User: The target is ribosomal RNA large subunit methyltransferase H from the Patescibacteria group.

Target sequence: MKILIISPGKTHDPLLADAISEYEKRLQNRLPIEWNFPKPGSKEAEAEAIIKLLKKEDFVVLLDERGKDVDTTGLSALLDKHLQGGTKRMVFVIGGAFGVDKTLQDWANSTIKLSSLVFPHMLVRLIITEQLYRGISILDGKKYHHA

Starting minibinder: GLEGLSPSEREEEEEAQARRRQEHKNILRQGRTSVRKMQAAQAAGVTKGEMAEERHLLRLFLPYLEYVAGTGKMTPANLAAANEIIAARKALLA

Structure prediction before any mutation:
């Protein structure tokens, strides 16, 4: 299953880039990650650009502070369901500085938050890559002996 | 500066500055909200072990907030607010 992470704006802030790359390397054989950084703009313009990147067969997850609270175990279960179900691409969408337009909210198959706390969108890039790594590690731990 | 920019380049730079200001406002709002939630949990008797995941994520947020504050692009008022949030987070993570 391929992961696409869509995050309007510039590339990763320098402080975050190395940590994100480290998680991407650890994930490469299980959940290869592709990034797209749409041109930042109004939430309507960002939504239009993001929707053009989406395919009908995609499972689209909107990361939004108003979404359902999902911990690492919940994310692991979501990954397992889609891996077993033969989903080709899972897409994570991170909103820009002005938030997420309703048209994009309506497109999403699921809207979640990764914590009861709230975080800047640039930091959410690191948090989602770490959570994907921890989520897949739970599944790989279930496949190997654990005492 | 805006000197020497075409009309379209000037508009792009003004939009970038407005977006940066909005990003700073978002970071400060999110920083205050996270501090309030952690303080409320502590006041309710939630242990550090019960908040281990939240504390981990705050440990990621603290250096990022310091990074943004260190760019020199915050207004003096926003920088002062950022420093208050940084101090409160250091106290929560101590």
């Amino acid at each position: 299953m391929k992961i696409l992470i869509i995050s309007p704006g510039k590339t990763h802030d320098p402080l975050l880039a190395d940590a994100i790359s480290e998680y991407e390397k650890r994930l490469q054989n299980r959940l290869p990650i592709e990034w797209n950084f749409p041109k930042p703009g109004s939430k309507e313009a960002e939504a239009e650009a993001i929707i053009k990147l989406l395919k009908k067969e995609d499972f689209v997850v909107l990361l939004d502070e108003r979404g359902k609270d999902v911990d690492t175990t919940g994310l692991s279960a979501l990954l397992d369901k889609h891996l077993q179900g033969g989903t080709k691409r899972m897409v994570f969408v991170i909103g820009g500085a002005f938030g997420v337009d309703k048209t994009l909210q309506d497109w999403a198959n699921s809207t979640i938050k990764l914590s009861s706390l709230v975080f800047p969108h640039m930091l959410v890039r690191l948090i989602i890559t770490e959570q994907l790594y921890r989520g897949i590690s739970i599944l790989d731990g279930k496949k190997y002996h654990h005492a | 500066g805006l000197e020497g920019l075409s009309p379209s380049e000037r508009e792009e730079e003004e939009e970038a500055q407005a977006r940066r200001r909005q990003e700073h406002k978002n970071i400060l709002r999110q920083g205050r909200t996270s501090v309030r939630k952690m303080q409320a949990a502590q006041a309710a008797g939630v242990t550090k072990g019960e908040m281990a995941e939240e504390r981990h994520l705050l440990r990621l947020f603290l250096p990022y907030l310091e990074y943004v504050a260190g760019t020199g692009k915050m207004t003096p008022a926003n920088l002062a607010a950022a420093n208050e949030i940084i101090a409160a987070r250091k106290a929560l993570l101590a």

Reply: Every structure and outcome here is computed, with each effect judged from a model of the interface and nothing measured in a lab.

User: What does Y64F do to the binder?

Reply: Predicted affinity decreases. Tyr64 hydrogen-bonds to target Asp13 and nestles among Leu15, Leu16, Pro120, Met122 and Leu123. Phenylalanine keeps most of that nonpolar contact but loses Asp13 and Leu123, suggesting that the hydroxyl helps anchor the ring.

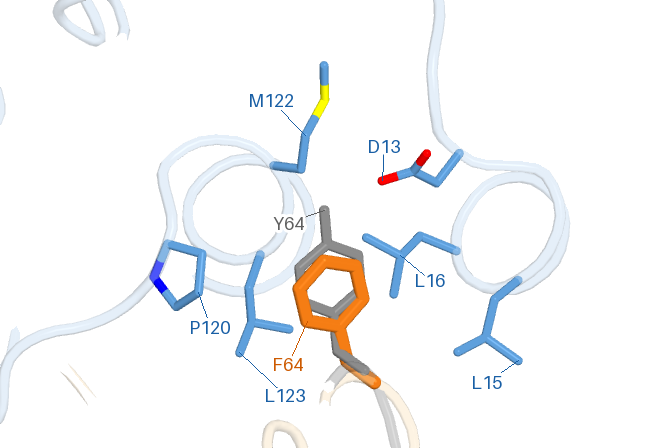
Y64F near target Asp13 and Leu15, with the old side chain gray, the new one orange and target residues blue. Dashes in these pictures mark polar contacts in a single prediction; the text goes by what most predictions agree on, which may be fewer bonds.

User: And K37D?

Reply: It is a far poorer predicted binder. Lys37 hydrogen-bonds to the backbone of target Ser116 and lies against Leu117. Aspartate is short and cannot donate that bond, a possible cause, though the mutant cannot be placed reliably on the target.

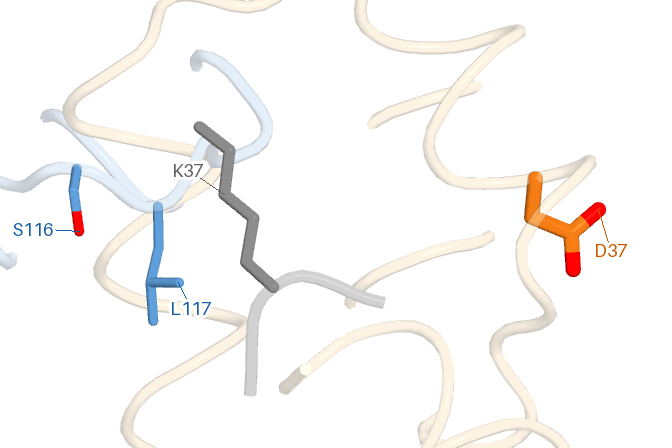
K37D overlaid on the baseline pose, beside target Ser116 and Leu117.

User: What about Q30Y?

Reply: It is predicted to be neutral, so the baseline stays. Gln30 touches target Val118, Phe119 and Pro120 and hydrogen-bonds to the Phe119 backbone. Tyrosine gives up that bond and trades Val118 for Leu117. Its broad ring may compensate for the lost bonding.

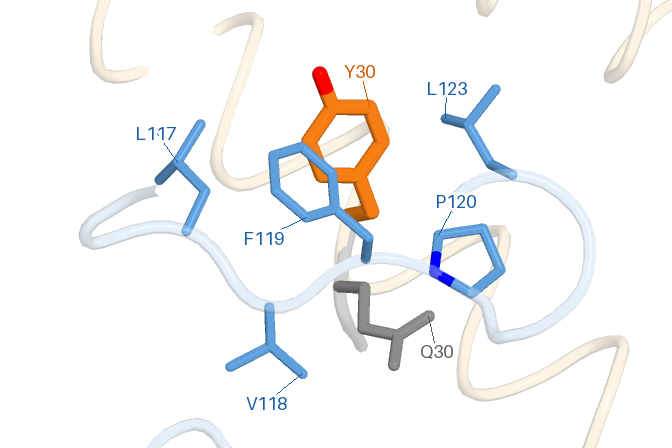
Q30Y beside target Leu117, Val118, Phe119 and Pro120.

User: How does N26S + Q30H fare?

Reply: It ranks far worse. Asn26 hydrogen-bonds to the backbone of target Ala97, whereas the shorter serine makes no lasting contact. His30 keeps glutamine's neighbors but not its backbone bond. Tyrosine loses that bond without penalty, so its loss alone is an unlikely explanation.

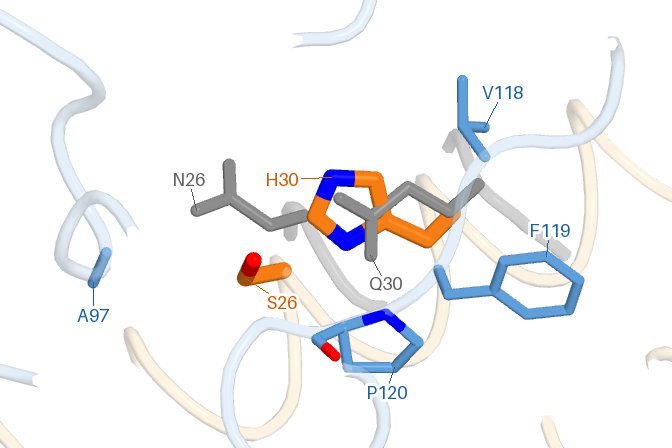
N26S + Q30H near target Ala97, Val118, Phe119 and Pro120.

User: What happens with Q22L?

Reply: The mutant is expected to be a weaker binder. Gln22 rests against target Ala97 and Phe98, but leucine touches only Phe98. Binder Asn26 also loses its bond to Ala97, and binder Arg29 its salt bridge to target Glu65. The branched side chain may unsettle this stretch of the first helix.

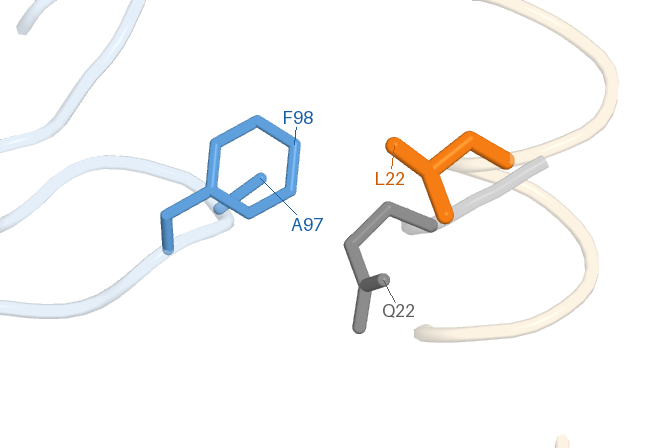
Q22L beside target Ala97 and Phe98.

User: And Q22M + L57V?

Reply: Predicted affinity decreases sharply. Met22 preserves glutamine's contacts. On the second helix, Leu57 touches target Phe119 and Ile127, while valine keeps Phe119 but swaps Ile127 for Leu117. Valine's shorter reach is a plausible cause, though neither mutation is tested alone.

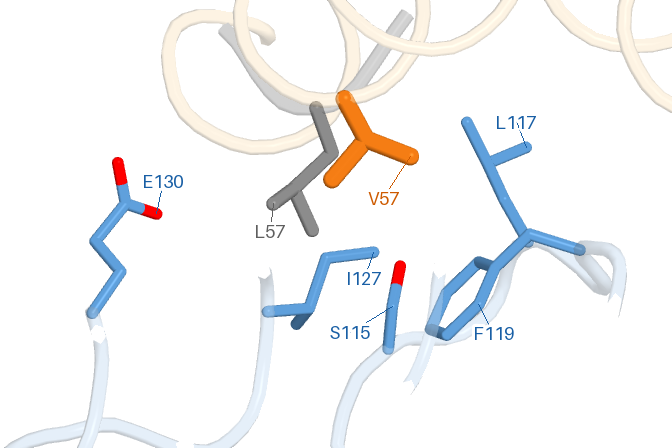
L57V among target Leu117, Phe119 and Ile127.

User: What does L60R + F61M give?

Reply: A poorer predicted binder. Leu60 only grazes the target, and arginine adds a salt bridge to target Glu130. Met61 retains phenylalanine's contacts with target Phe119 and Leu123 but loses Pro120. Losing the ring may outweigh the new charge pair.

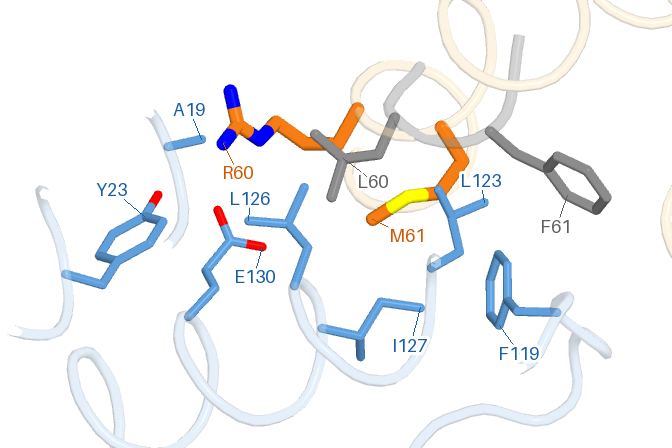
L60R + F61M near target Phe119, Leu123 and Glu130.

User: How about S34N + L60K?

Reply: Predicted affinity increases greatly, and this mutant becomes the baseline. Asn34 keeps serine's hydrogen bond to the backbone of target Val118 and also fits against Leu117 and Val118. Lys60 replaces a marginal contact with a salt bridge to target Glu130. Closer packing and complementary charge could both help, but their shares cannot be separated.

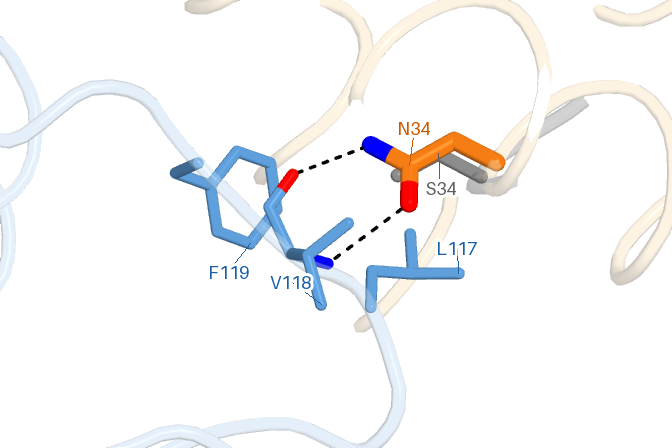
S34N beside target Leu117, Val118 and Phe119.

User: What does P63Y + Y67P do on that baseline?

Reply: It is predicted to be deleterious. Pro63 just brushes target Leu15, and tyrosine finds no stable contact there. Tyr67 touches target Asp13 and Leu15, while proline keeps only Leu15. Proline also lacks a backbone NH and may distort the helix.

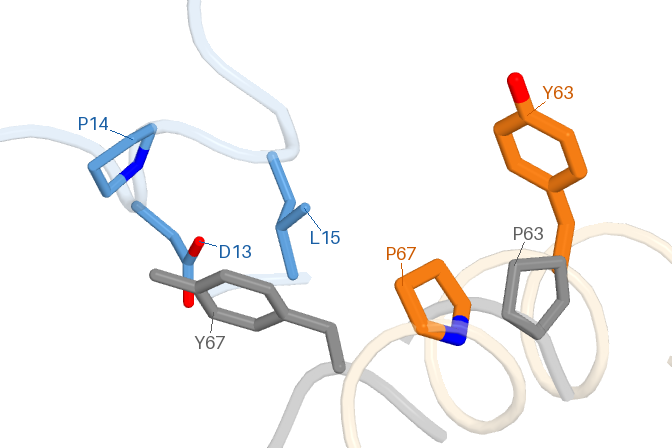
P63Y + Y67P near target Asp13, Pro14 and Leu15.

User: And L57K?

Reply: It ranks far worse. Leu57 sits against target Phe119 and Ile127, and the lysine mutant has no dependable modelled position. Burying a charge against these hydrophobic residues is probably costly.

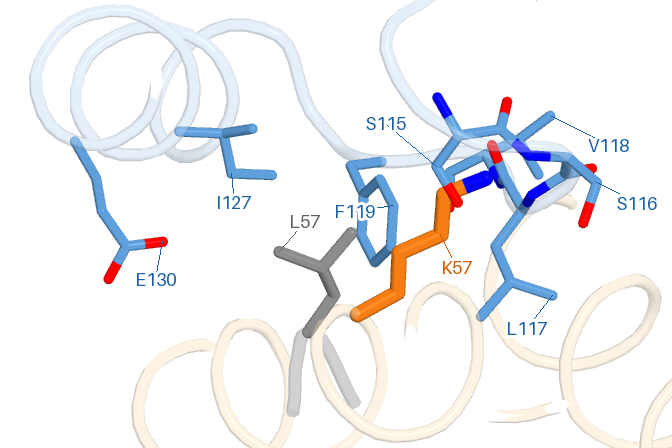
L57K overlaid on the baseline pose, near target Phe119 and Ile127.

User: What about R19Y?

Reply: It is a better predicted binder and becomes the baseline, keeping Asn34 and Lys60. Arg19 touches target Pro40 and Phe98. Tyrosine retains both, extends to Gly41, Glu46, Gly96 and Ala97, and hydrogen-bonds to Glu46 and the Ala97 backbone. A flat ring with a polar tip seems to suit this partly nonpolar site.

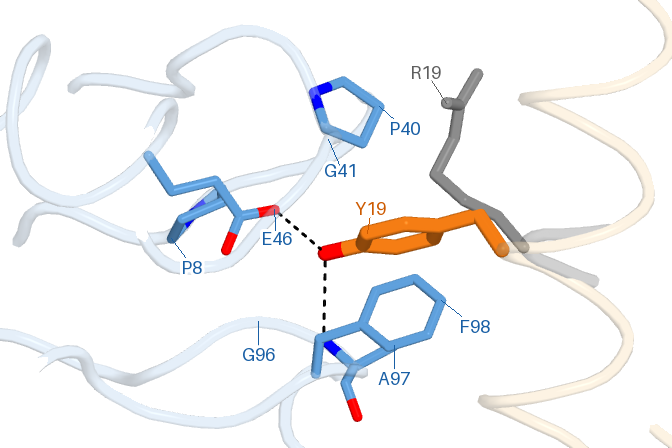
R19Y among target Pro40, Glu46, Ala97 and Phe98.

User: How does Y19K + K37Q compare?

Reply: It is expected to be a much weaker binder. Lys19 holds none of tyrosine's contacts, and binder Gln22 and Glu23 lose theirs too. Gln37 preserves lysine's contacts with target Ser116 and Leu117, so position 19 is the likelier cause.

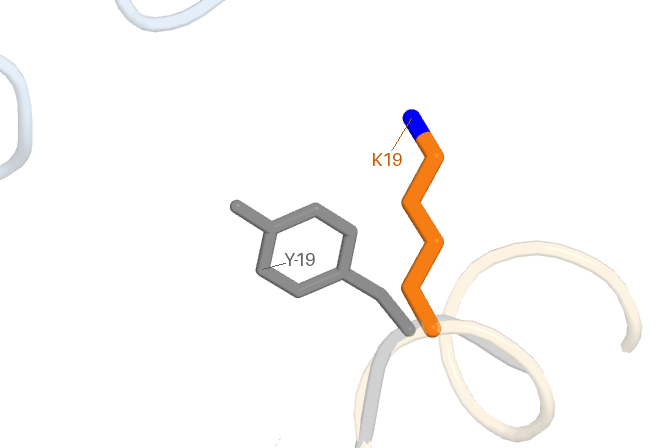
Y19K with the baseline binder overlaid on the mutant's pose, and no target residue near enough to draw.

User: And H56W + Y64K?

Reply: The pair is predicted to be strongly deleterious. His56 hydrogen-bonds to target Glu130, and Tyr64 joins Asp13 to the hydrophobic patch around Leu15 and Met122. The mutant's placement is too uncertain to assign new contacts. Tryptophan may crowd its site, or lysine may suit the patch poorly.

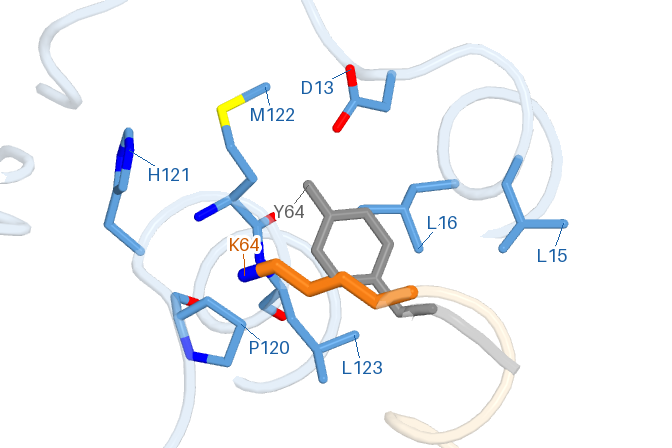
Y64K overlaid on the baseline pose, near target Asp13, Leu15 and Met122.

User: What does Y64F do on the current baseline?

Reply: Predicted affinity decreases here too. Phenylalanine touches target Asp13 and Leu123 but loses tyrosine's contacts with Leu15, Leu16, Pro120 and Met122. The packing differs between the Phe64 mutants, yet both lack the hydrogen bond to Asp13, which supports a role for the hydroxyl.

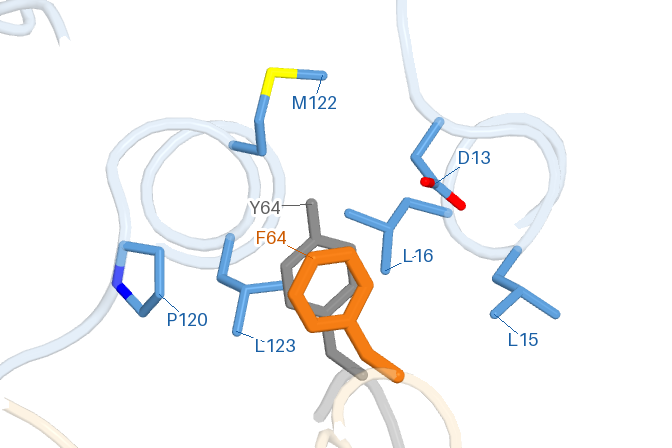
Y64F among target Asp13, Leu15, Met122 and Leu123.

User: What about H56Y + F61M?

Reply: It ranks worse. Tyr56 keeps histidine's hydrogen bond and contact with target Glu130. Met61 again loses target Pro120, and binder Leu57 slips away from target Ile127. Both Met61 mutants are poorer predicted binders, hinting that the ring matters, although each carries another mutation.

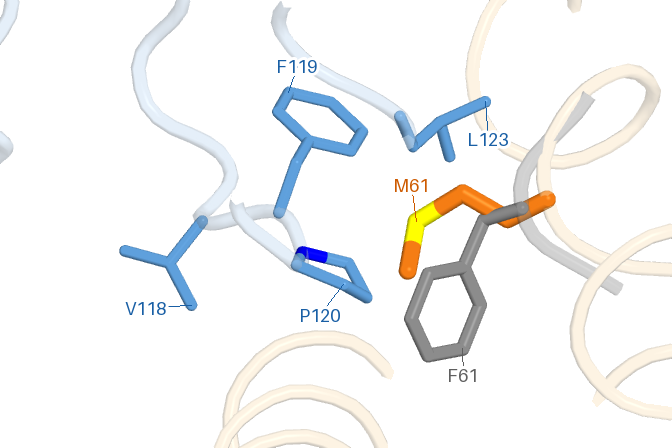
F61M beside target Phe119, Pro120 and Leu123.

User: And N34Q?

Reply: It is a far poorer predicted binder. Glutamine keeps asparagine's contact with target Leu117 and bond to the Val118 backbone, but its packing shifts from Val118 to Phe119. Binder Arg29, Thr33 and Met38 lose their contacts with the target, so the extra methylene may displace the helix.

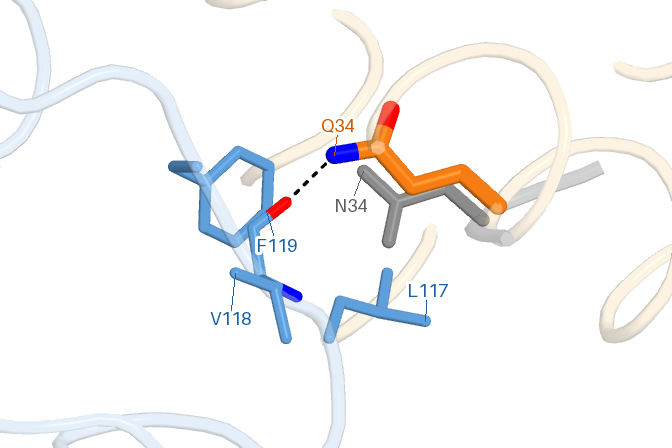
N34Q beside target Leu117, Val118 and Phe119.

User: Which design is best overall, and what does this target want?

Reply: The best carries R19Y + S34N + L60K. It ranks far better than the start, with a confidently predicted interface.

Final sequence: GLEGLSPSEREEEEEAQAYRRQEHKNILRQGRTNVRKMQAAQAAGVTKGEMAEERHLLRKFLPYLEYVAGTGKMTPANLAAANEIIAARKALLA

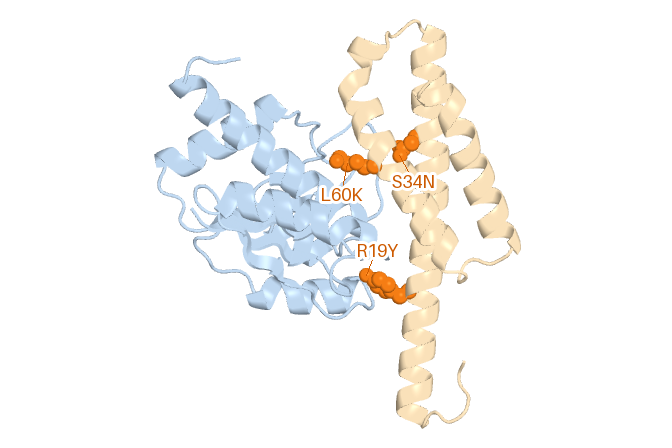
The final complex, with the target pale blue, the binder pale orange and side chains differing from the start as orange spheres.

On the binder's first helix, the predictions favor tyrosine at 19, against target Pro40, Glu46 and Phe98, followed by Gln22 and Asn26 beside target Ala97. The target's Ser116 to Pro120 loop offers backbone hydrogen bonds, met by a compact asparagine at 34 and a long donor such as lysine at 37. Position 30 accepts glutamine or tyrosine.

On the second helix, they favor hydrophobic Leu57 and probably aromatic Phe61 against target Phe119 and its neighbors, with Tyr64 bonding to target Asp13 and Tyr67 alongside. His56 and Lys60 complement target Glu130, though neither is tested alone.

The predictions argue against leucine at 22, glutamine at 34, aspartate at 37, lysine at 57 and removing the hydroxyl at 64. On the evidence of paired mutations only, they also disfavor lysine at 19, valine at 57, methionine at 61 and proline at 67.